Engineer: The target is a bacterial GlcNAc-PI de-N-acetylase family protein: MYRRIQPHFVLTHSLQDPYNYDHPLASHLAQEARIIAQAEGYRPGEKIVAAPPVYCFEPHQPEQCNWKPDVLLDITAVWEKKYQAIQCMQGQEHLWEYYTRVALQRGVQAKRNIGITAARDIVHGEAFQSIFPRVTENLA

The starting design is a 77-residue minibinder: GRFLVVFFAADGEVYTFPFSLEPPDQNVLAAMVSEDDRTMILFLGDGSSLVLERKDDEWEVTYVDADGNEEVIERQR

Modelled complex:
């Protein structure tokens, strides 16, 4: 699938999850497919794809999943849409509060990481963990 | 742009969903998975979303535009 689709990125579950032991099956398969798609000796003659970045979305208890954010997205502009979806998807109001607190915390984290001189008002954030390092020609 | 979602579902299987967003520079900003592993929502940069929902023995993929209008765009096993 990776060679046919040539994805720019992959989204999957966290690499570890002691509360949902089956979730890492998805991230494991995503990693294996990435490795196989890059192996030139595997099915010679097929076009080799660039190795796409793989991002893990935040699990409910990230500390227990050995998950840490290394990509923070500013979602302030779409937060109202996400909140409405949370309300539809989660029938228990304490989960509405839970997801709101997570988004607010990631927003504070994002704002602190861009610096106090930034003219950007980040309120809500979304975090991802990148499984593979970014390859670049410069640090800028 | 093009991306894959690799998702573990309530039936104990792993599913792969390819997406190709328009315009090509459209972003995924956030993702949310229901606790029962039957629903996933992807929030896009233009305020639209993609809803992946397991119904009986198939997946239903719904596009929700920024105004809240819904359209089922795909069904797959």
């Amino acid at each position: 699938m990776y060679r046919r689709i040539q994805p720019h990125f992959v989204l999957t579950h966290s690499l570890q999850d002691p509360y949902n032991y089956d979730h890492p099956l998805a991230s494991h398969l995503a990693q294996e497919a990435r490795i196989i798609a890059q192996a030139e000796g595997y099915r010679p003659g097929e076009k080799i794809v660039a190795a796409p970045p793989v991002y893990c979305f935040e699990p409910h208890q990230p500390e227990q999943c050995n998950w840490k954010p290394d990509v923070l997205l500013d979602i302030t502009a779409v937060w109202e849409k996400k909140y409405q979806a949370i309300q539809c998807m989660q029938g228990q109001e304490h989960l509405w509060e839970y997801y709101t607190r997570v988004a607010l915390q990631r927003g504070v984290q994002a704002k602190r990481n861009i610096g106090i001189t930034a003219a950007r008002d980040i309120v809500h954030g979304e975090a991802f963990q990148s499984i593979f390092p970014r390859v670049t020609e410069n640090l800028a | 742009g093009r991306f894959l979602v690799v998702f573990f579902a309530a039936d104990g299987e792993v599913y792969t969903f390819p997406f190709s967003l328009e315009p090509p520079d459209q972003n995924v900003l956030a993702a949310m998975v229901s606790e029962d592993d039957r629903t996933m929502i992807l929030f896009l940069g233009d305020g639209s979303s993609l809803v992946l929902e397991r119904k009986d023995d198939e997946w239903e993929v719904t596009y929700v535009d920024a105004d809240g209008n819904e359209e089922v765009i795909e069904r797959q096993r």

Analyst: Every structure and binding outcome here comes from computation, not from experiment.

Engineer: What is the expected binding outcome of L29Y, relative to the starting design?

Analyst: Likely much impaired. Leu29, in the binder's third strand, rests against Val78 in a target loop. With tyrosine there, no reliable complex is predicted. The larger, stiffer ring probably lacks room beside that loop.

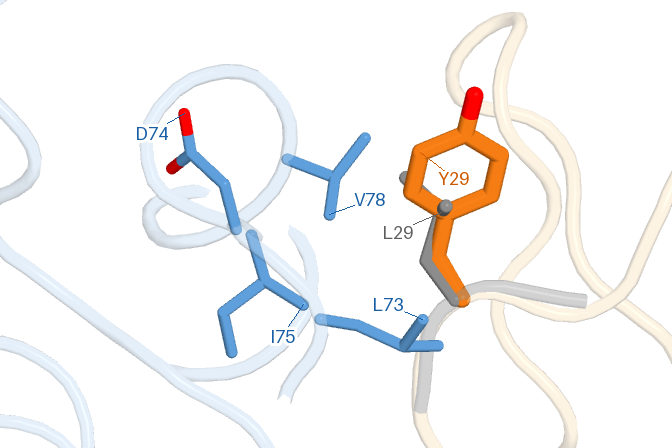
L29Y near target Leu73, Asp74, Ile75 and Val78, with the old side chain gray, the new one orange and the target's residues blue. These views use one predicted model apiece and draw its polar contacts as dashes; the text counts only contacts that most of the models share.

Engineer: Is predicted binding preserved with E35Q?

Analyst: No, it's greatly reduced. The binder's loop residue Glu35 lies against target His60, and the glutamine variant has no convincing placement. Glutamine keeps nearly the same shape while dropping the negative charge, which suggests the charge matters.

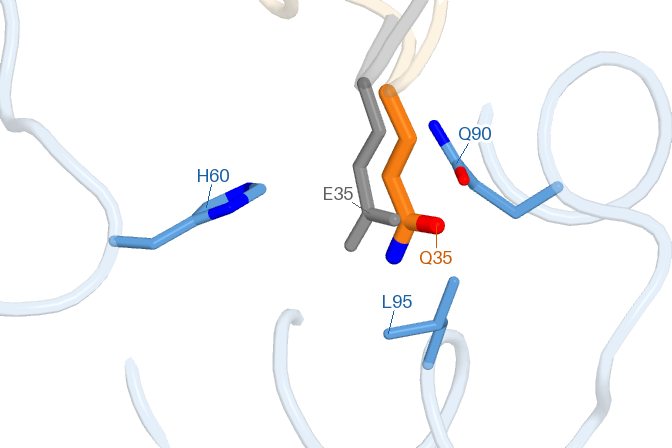
E35Q overlaid on the earlier design's pose, with target His60, Gln90 and Leu95.

Engineer: Does T39F enhance binding in the predictions?

Analyst: No, it reduces it sharply. Thr39, in the binder's fourth strand, touches Met89 on a target helix. Phenylalanine can pair well with methionine, but here the bound arrangement becomes uncertain, perhaps because a ring cannot fit where the compact threonine sits.

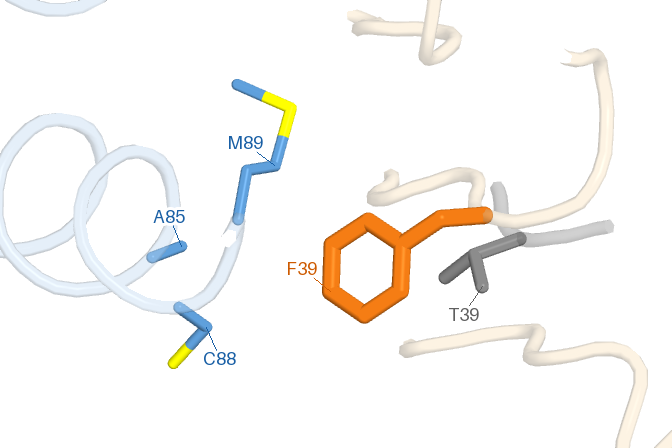
T39F beside target Ala85, Cys88 and Met89.

Engineer: How is F7Y expected to compare with the best design so far?

Analyst: Likely far weaker. Phe7, in the binder's first strand, leans on target His13, and the tyrosine version yields no trustworthy complex. The only addition is a hydroxyl, which may be crowded or buried without a hydrogen-bonding partner.

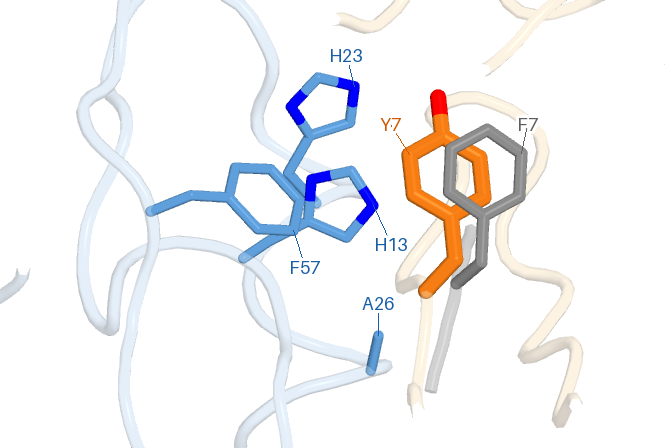
F7Y superimposed on the earlier pose, with target His13, His23, Ala26 and Phe57.

Engineer: Does the R2I variant keep its predicted binding?

Analyst: No, it falls steeply. Arg2, at the start of the binder's first strand, hydrogen-bonds to the backbone of target Ile5 and Gln6, while its own backbone bonds to target His8. The isoleucine variant has no dependable pose. A short hydrocarbon side chain cannot donate hydrogen bonds, so it plausibly releases this target loop.

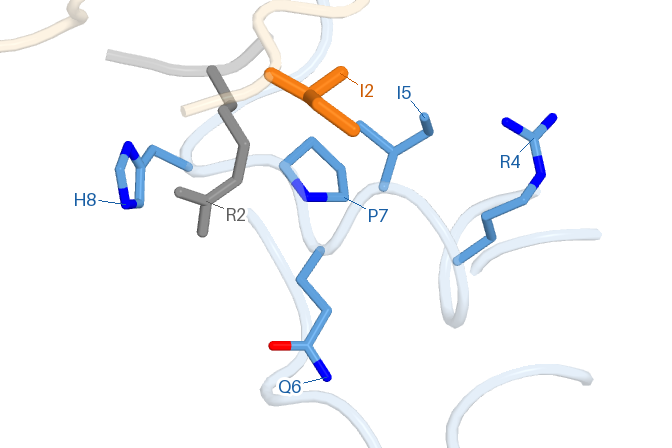
R2I placed on the earlier pose, with the target stretch from Arg4 to His8.

Engineer: Does F43K strengthen the modelled binding?

Analyst: No, it weakens it greatly. Phe43, in the binder's fourth strand, lies on a target helix at Lys81, Lys82 and Ala85. With lysine, the binder is not placed with any confidence. The ring probably covers the hydrocarbon stems of those lysines, and the edit swaps that cover for a repelling positive charge.

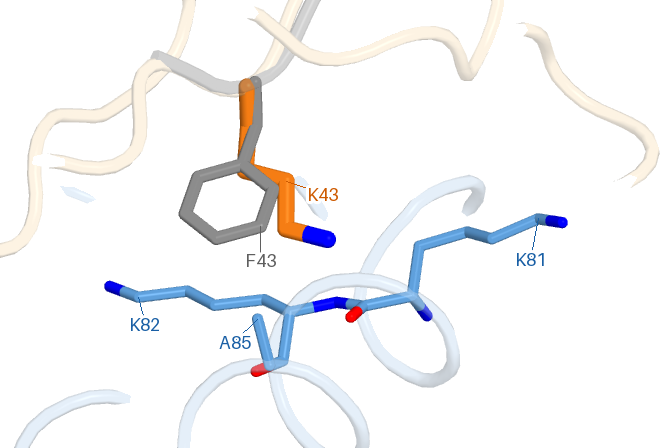
F43K overlaid on the earlier pose, with target Lys81, Lys82 and Ala85.

Engineer: What outcome is expected for E35K?

Analyst: Binding is likely much impaired. The binder's Glu35 again gives up its place against target His60, and no credible complex emerges. Neutralizing and reversing the charge both fare badly, which points to a preference for an acidic side chain.

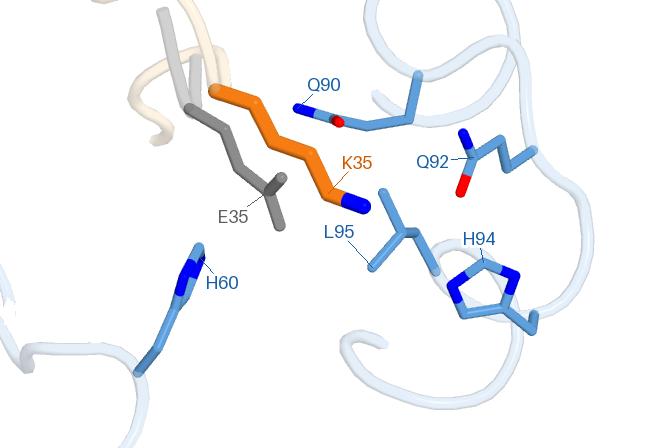
E35K set on the earlier pose, with target His60, Gln90, Gln92, His94 and Leu95.

Engineer: Is binding predicted to survive L42M?

Analyst: No, it's heavily reduced. Leu42, in the binder's fourth strand, only grazes target Leu11, yet the methionine variant has no reliable pose. So faint a contact doesn't explain the loss. The leucine may instead support the binder's own fold.

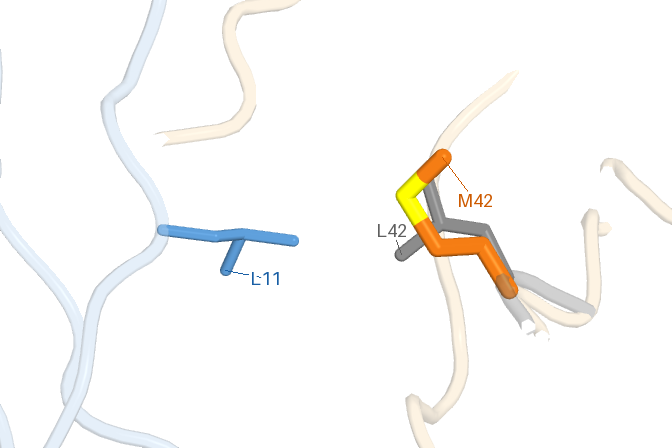
L42M superimposed on the earlier pose, with target Leu11.

Engineer: Does P18L enhance predicted binding?

Analyst: Yes, it does. Position 18, in the binder's second strand, touches target Ile5 before and after the edit. Leucine offers more greasy surface and restores the backbone NH that proline lacks, either of which could help.

The neighboring strand rearranges too. The binder's Arg2 gives up its bonds to target Ile5 and Gln6 and its backbone pairing with target His8, resting against that histidine instead, while the binder's Phe3 takes over the pairing. The design with P18L becomes the best design so far.

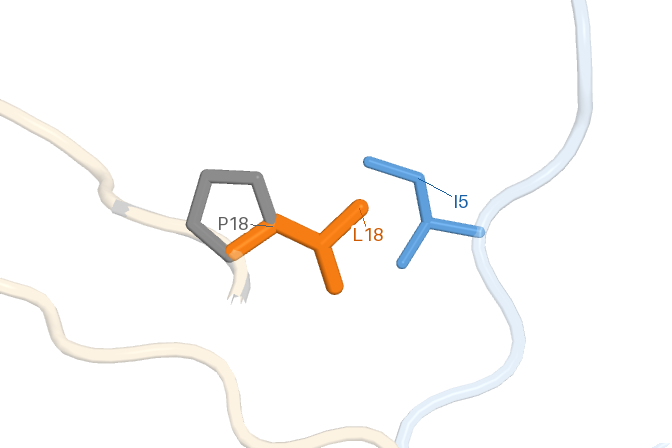
P18L next to target Ile5.

Engineer: With that carried forward, what is expected of V5D?

Analyst: Likely far weaker binding. Val5, in the binder's first strand, touches target Pro7 and pairs its backbone with target Phe9 and Leu11. Leu4 of the binder made that pairing at the start, so the strand appears to have slid by one residue. With aspartate, no convincing complex forms. It is a poor strand former and costly to bury, so it probably disrupts the shared sheet.

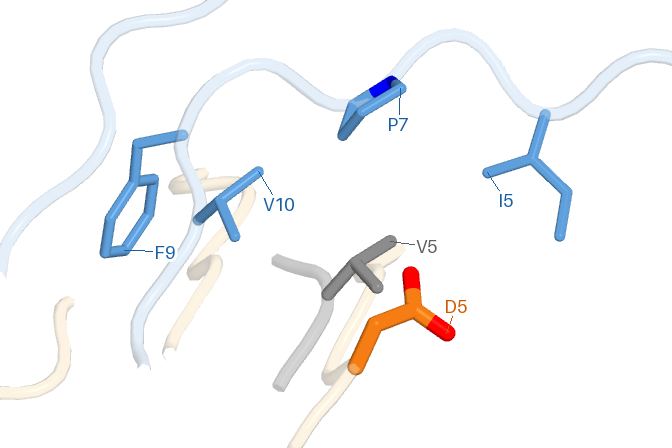
V5D overlaid on the earlier pose, with target Ile5, Pro7, Phe9 and Val10.

Engineer: Is modelled binding preserved with G1A?

Analyst: Yes, essentially preserved. The binder's first residue just brushes target His8 as either glycine or alanine, so the extra methyl seems to have little to do. The binder's Thr16 picks up a contact with target Met1, but with no clear benefit, the edit isn't kept.

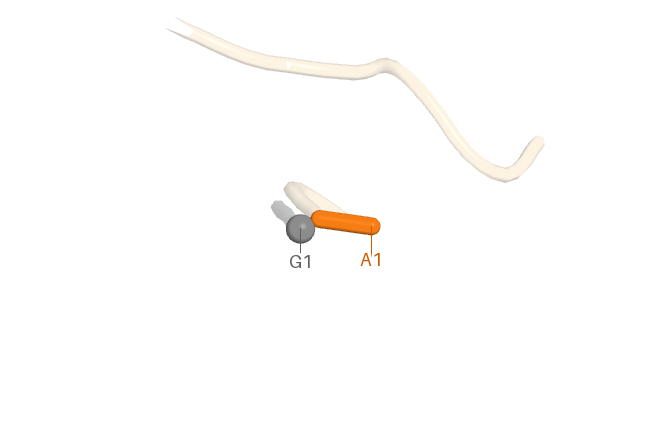
G1A, with no target residue close enough to be drawn.

Engineer: Does D37G improve the predicted binding?

Analyst: No, it reduces it. In the best design so far, the binder's loop residue Asp37 hydrogen-bonds to target Asn20 and His23. Glycine makes no lasting contact with the target. Losing the carboxylate likely removes a polar anchor, and glycine may also loosen the loop.

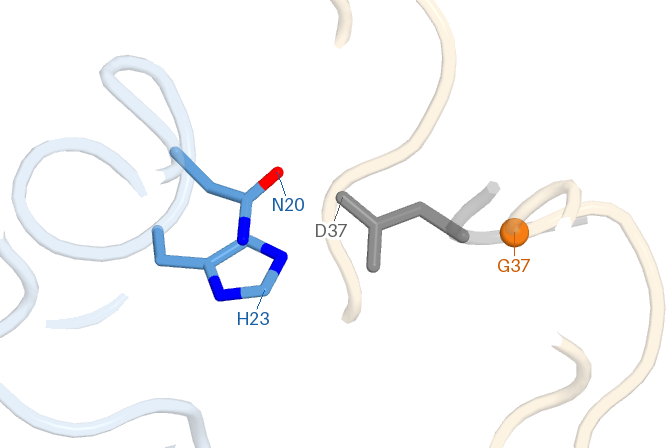
D37G with target Asn20 and His23.

Engineer: What is the expected effect of A9S?

Analyst: Binding is likely impaired. Ala9, in the binder's first strand, fits against target Asp22 and His23 and makes a backbone hydrogen bond to target His13. Serine still touches Asp22 and gains a bond to its backbone, but loses both histidine contacts. The new bond apparently fails to repay that loss.

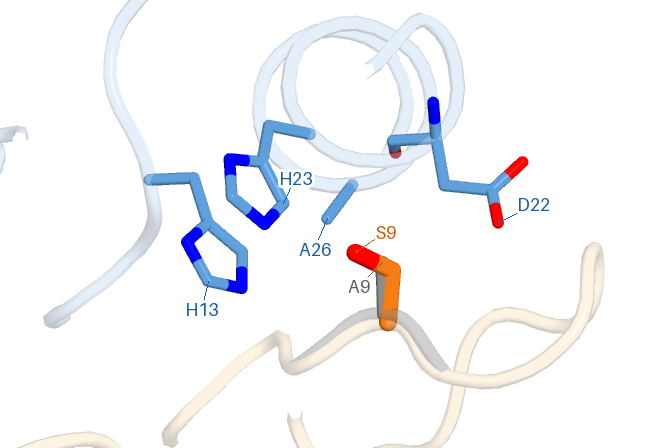
A9S among target His13, Asp22, His23 and Ala26.

Engineer: Is predicted binding preserved when T39F is made with P18L in place?

Analyst: No, it's greatly reduced again. The binder's Thr39 touches target Met89, whereas phenylalanine holds no steady contact. Backbone hydrogen bonds also disappear between binder Phe3 and target Phe9, and between binder Ala66 and target Lys81. Such scattered losses suggest that the ring pushes the binder out of position.

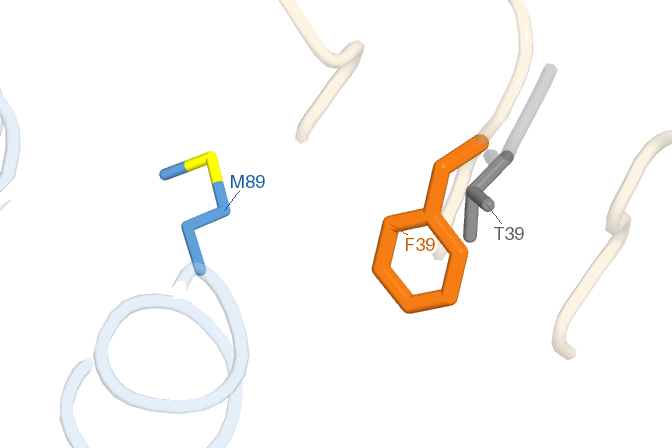
T39F with target Met89.

Engineer: Does L42Y enhance computed binding?

Analyst: No, it lowers it sharply. The binder's Leu42 has only that glancing contact with target Leu11, and tyrosine leaves the pose uncertain. The contacts again offer no explanation, though poor results for both a flexible chain and a ring fit a structural role for leucine.

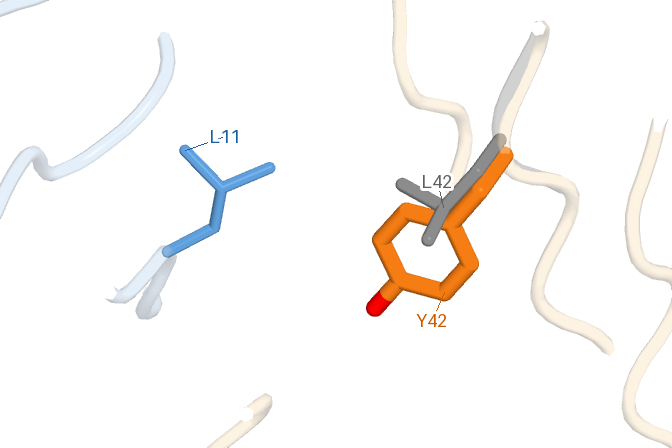
L42Y near target Leu11.

Engineer: How is M40H expected to fare against the best design so far?

Analyst: Likely much worse. Met40, in the binder's fourth strand, lies against target Phe57, and the histidine variant has no dependable placement. Methionine can mold itself to an aromatic ring, which the rigid, more polar histidine probably does less well.

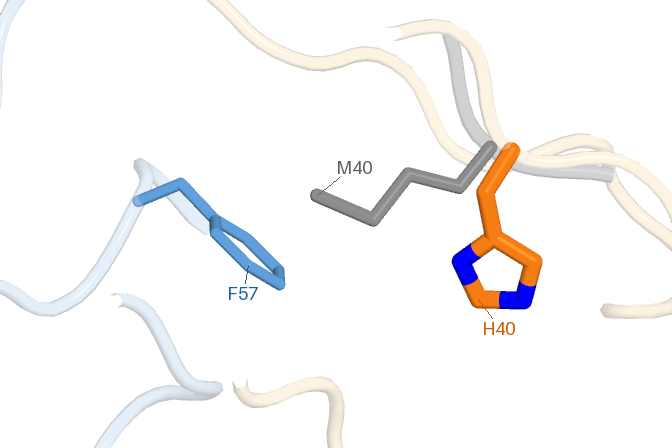
M40H placed on the earlier pose, with target Phe57.

Engineer: Does predicted binding hold up with L29A?

Analyst: It's preserved and improved. Alanine keeps the contact that the binder's Leu29 makes with target Val78. Nearby, the binder's Ala31 gains a contact with target Phe57 and a backbone bond to target Lys82, and the binder's Asp11 gains a backbone bond to target Asp22. In exchange, binder Ala9 loses target His13 and His23, and binder Ala66 loses its bond to target Lys81.

Taken with the tyrosine result, this suggests a tight spot where a smaller side chain lets the strand settle. L29A joins P18L in the best design so far.

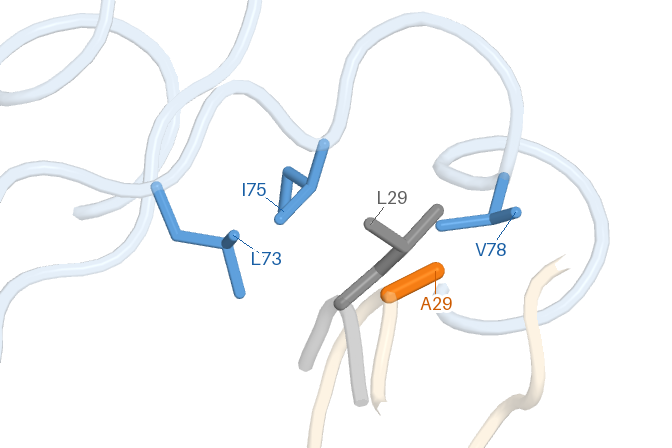
L29A beside target Leu73, Ile75 and Val78.

Engineer: Does A31L enhance the modelled binding?

Analyst: Yes, it does. Ala31, in the binder's third strand, touches target Phe57 and makes backbone hydrogen bonds to target Lys82 and Glu126. Leucine keeps all of these and also reaches target Phe128, probably filling a hydrophobic space by the two rings.

Elsewhere, binder Phe8 now touches target Phe57, and binder Ala9 recovers target His13 and His23, although binder Ile41 loses target Met89. The edit is kept.

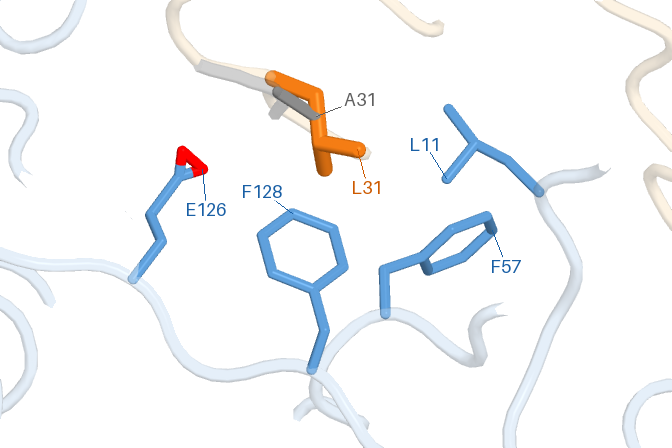
A31L with target Leu11, Phe57, Glu126 and Phe128.

Engineer: Which design comes out best overall?

Analyst: The one carrying P18L, L29A and A31L. It is predicted to bind far better than the starting design, with a confidently modelled interface.

Its sequence is: GRFLVVFFAADGEVYTFLFSLEPPDQNVAALMVSEDDRTMILFLGDGSSLVLERKDDEWEVTYVDADGNEEVIERQR

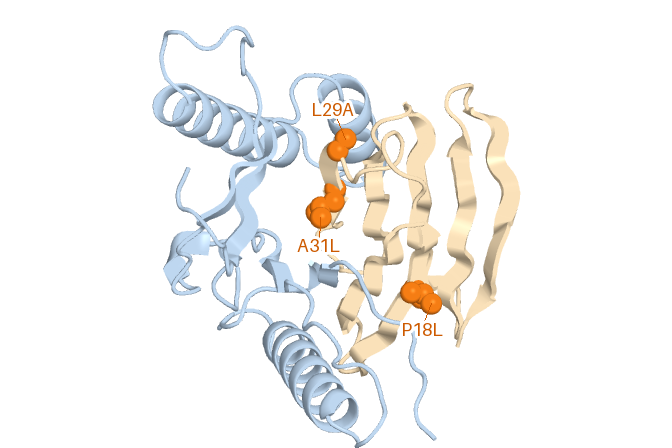
The whole final complex, with the target pale blue, the binder pale orange and the side chains that differ from the start as orange spheres.

Engineer: What does this target want from a binder?

Analyst: The predictions favor a strand that pairs with the target's backbone from His8 to Leu11, carried here by binder Phe3, Val5 and Phe7. That Phe7 now also lies against target Ala26, Leu29, Ala30 and Ala33. They favor hydrophobic side chains sized to each spot: on the binder, Leu18 against target Ile5, Leu31 against target Phe57 and Phe128, Met40 against target Phe57, and Phe43 over the target's Lys81 and Lys82.

Binder positions 9, 29 and 39 do best small, as alanine, alanine and threonine. Acidic residues suit the binder's loop, with Glu35 at target His60 and Tyr99, and Asp37 bonding to target Asn20 and His23.

The predictions argue against aromatic rings at binder positions 29 and 39, added hydroxyls at 7 and 9, aspartate at 5, histidine at 40 and lysine at 43. They also discourage removing either loop acid, putting isoleucine in place of the binder's Arg2, or swapping its Leu42 for methionine or tyrosine, however little that leucine touches the target.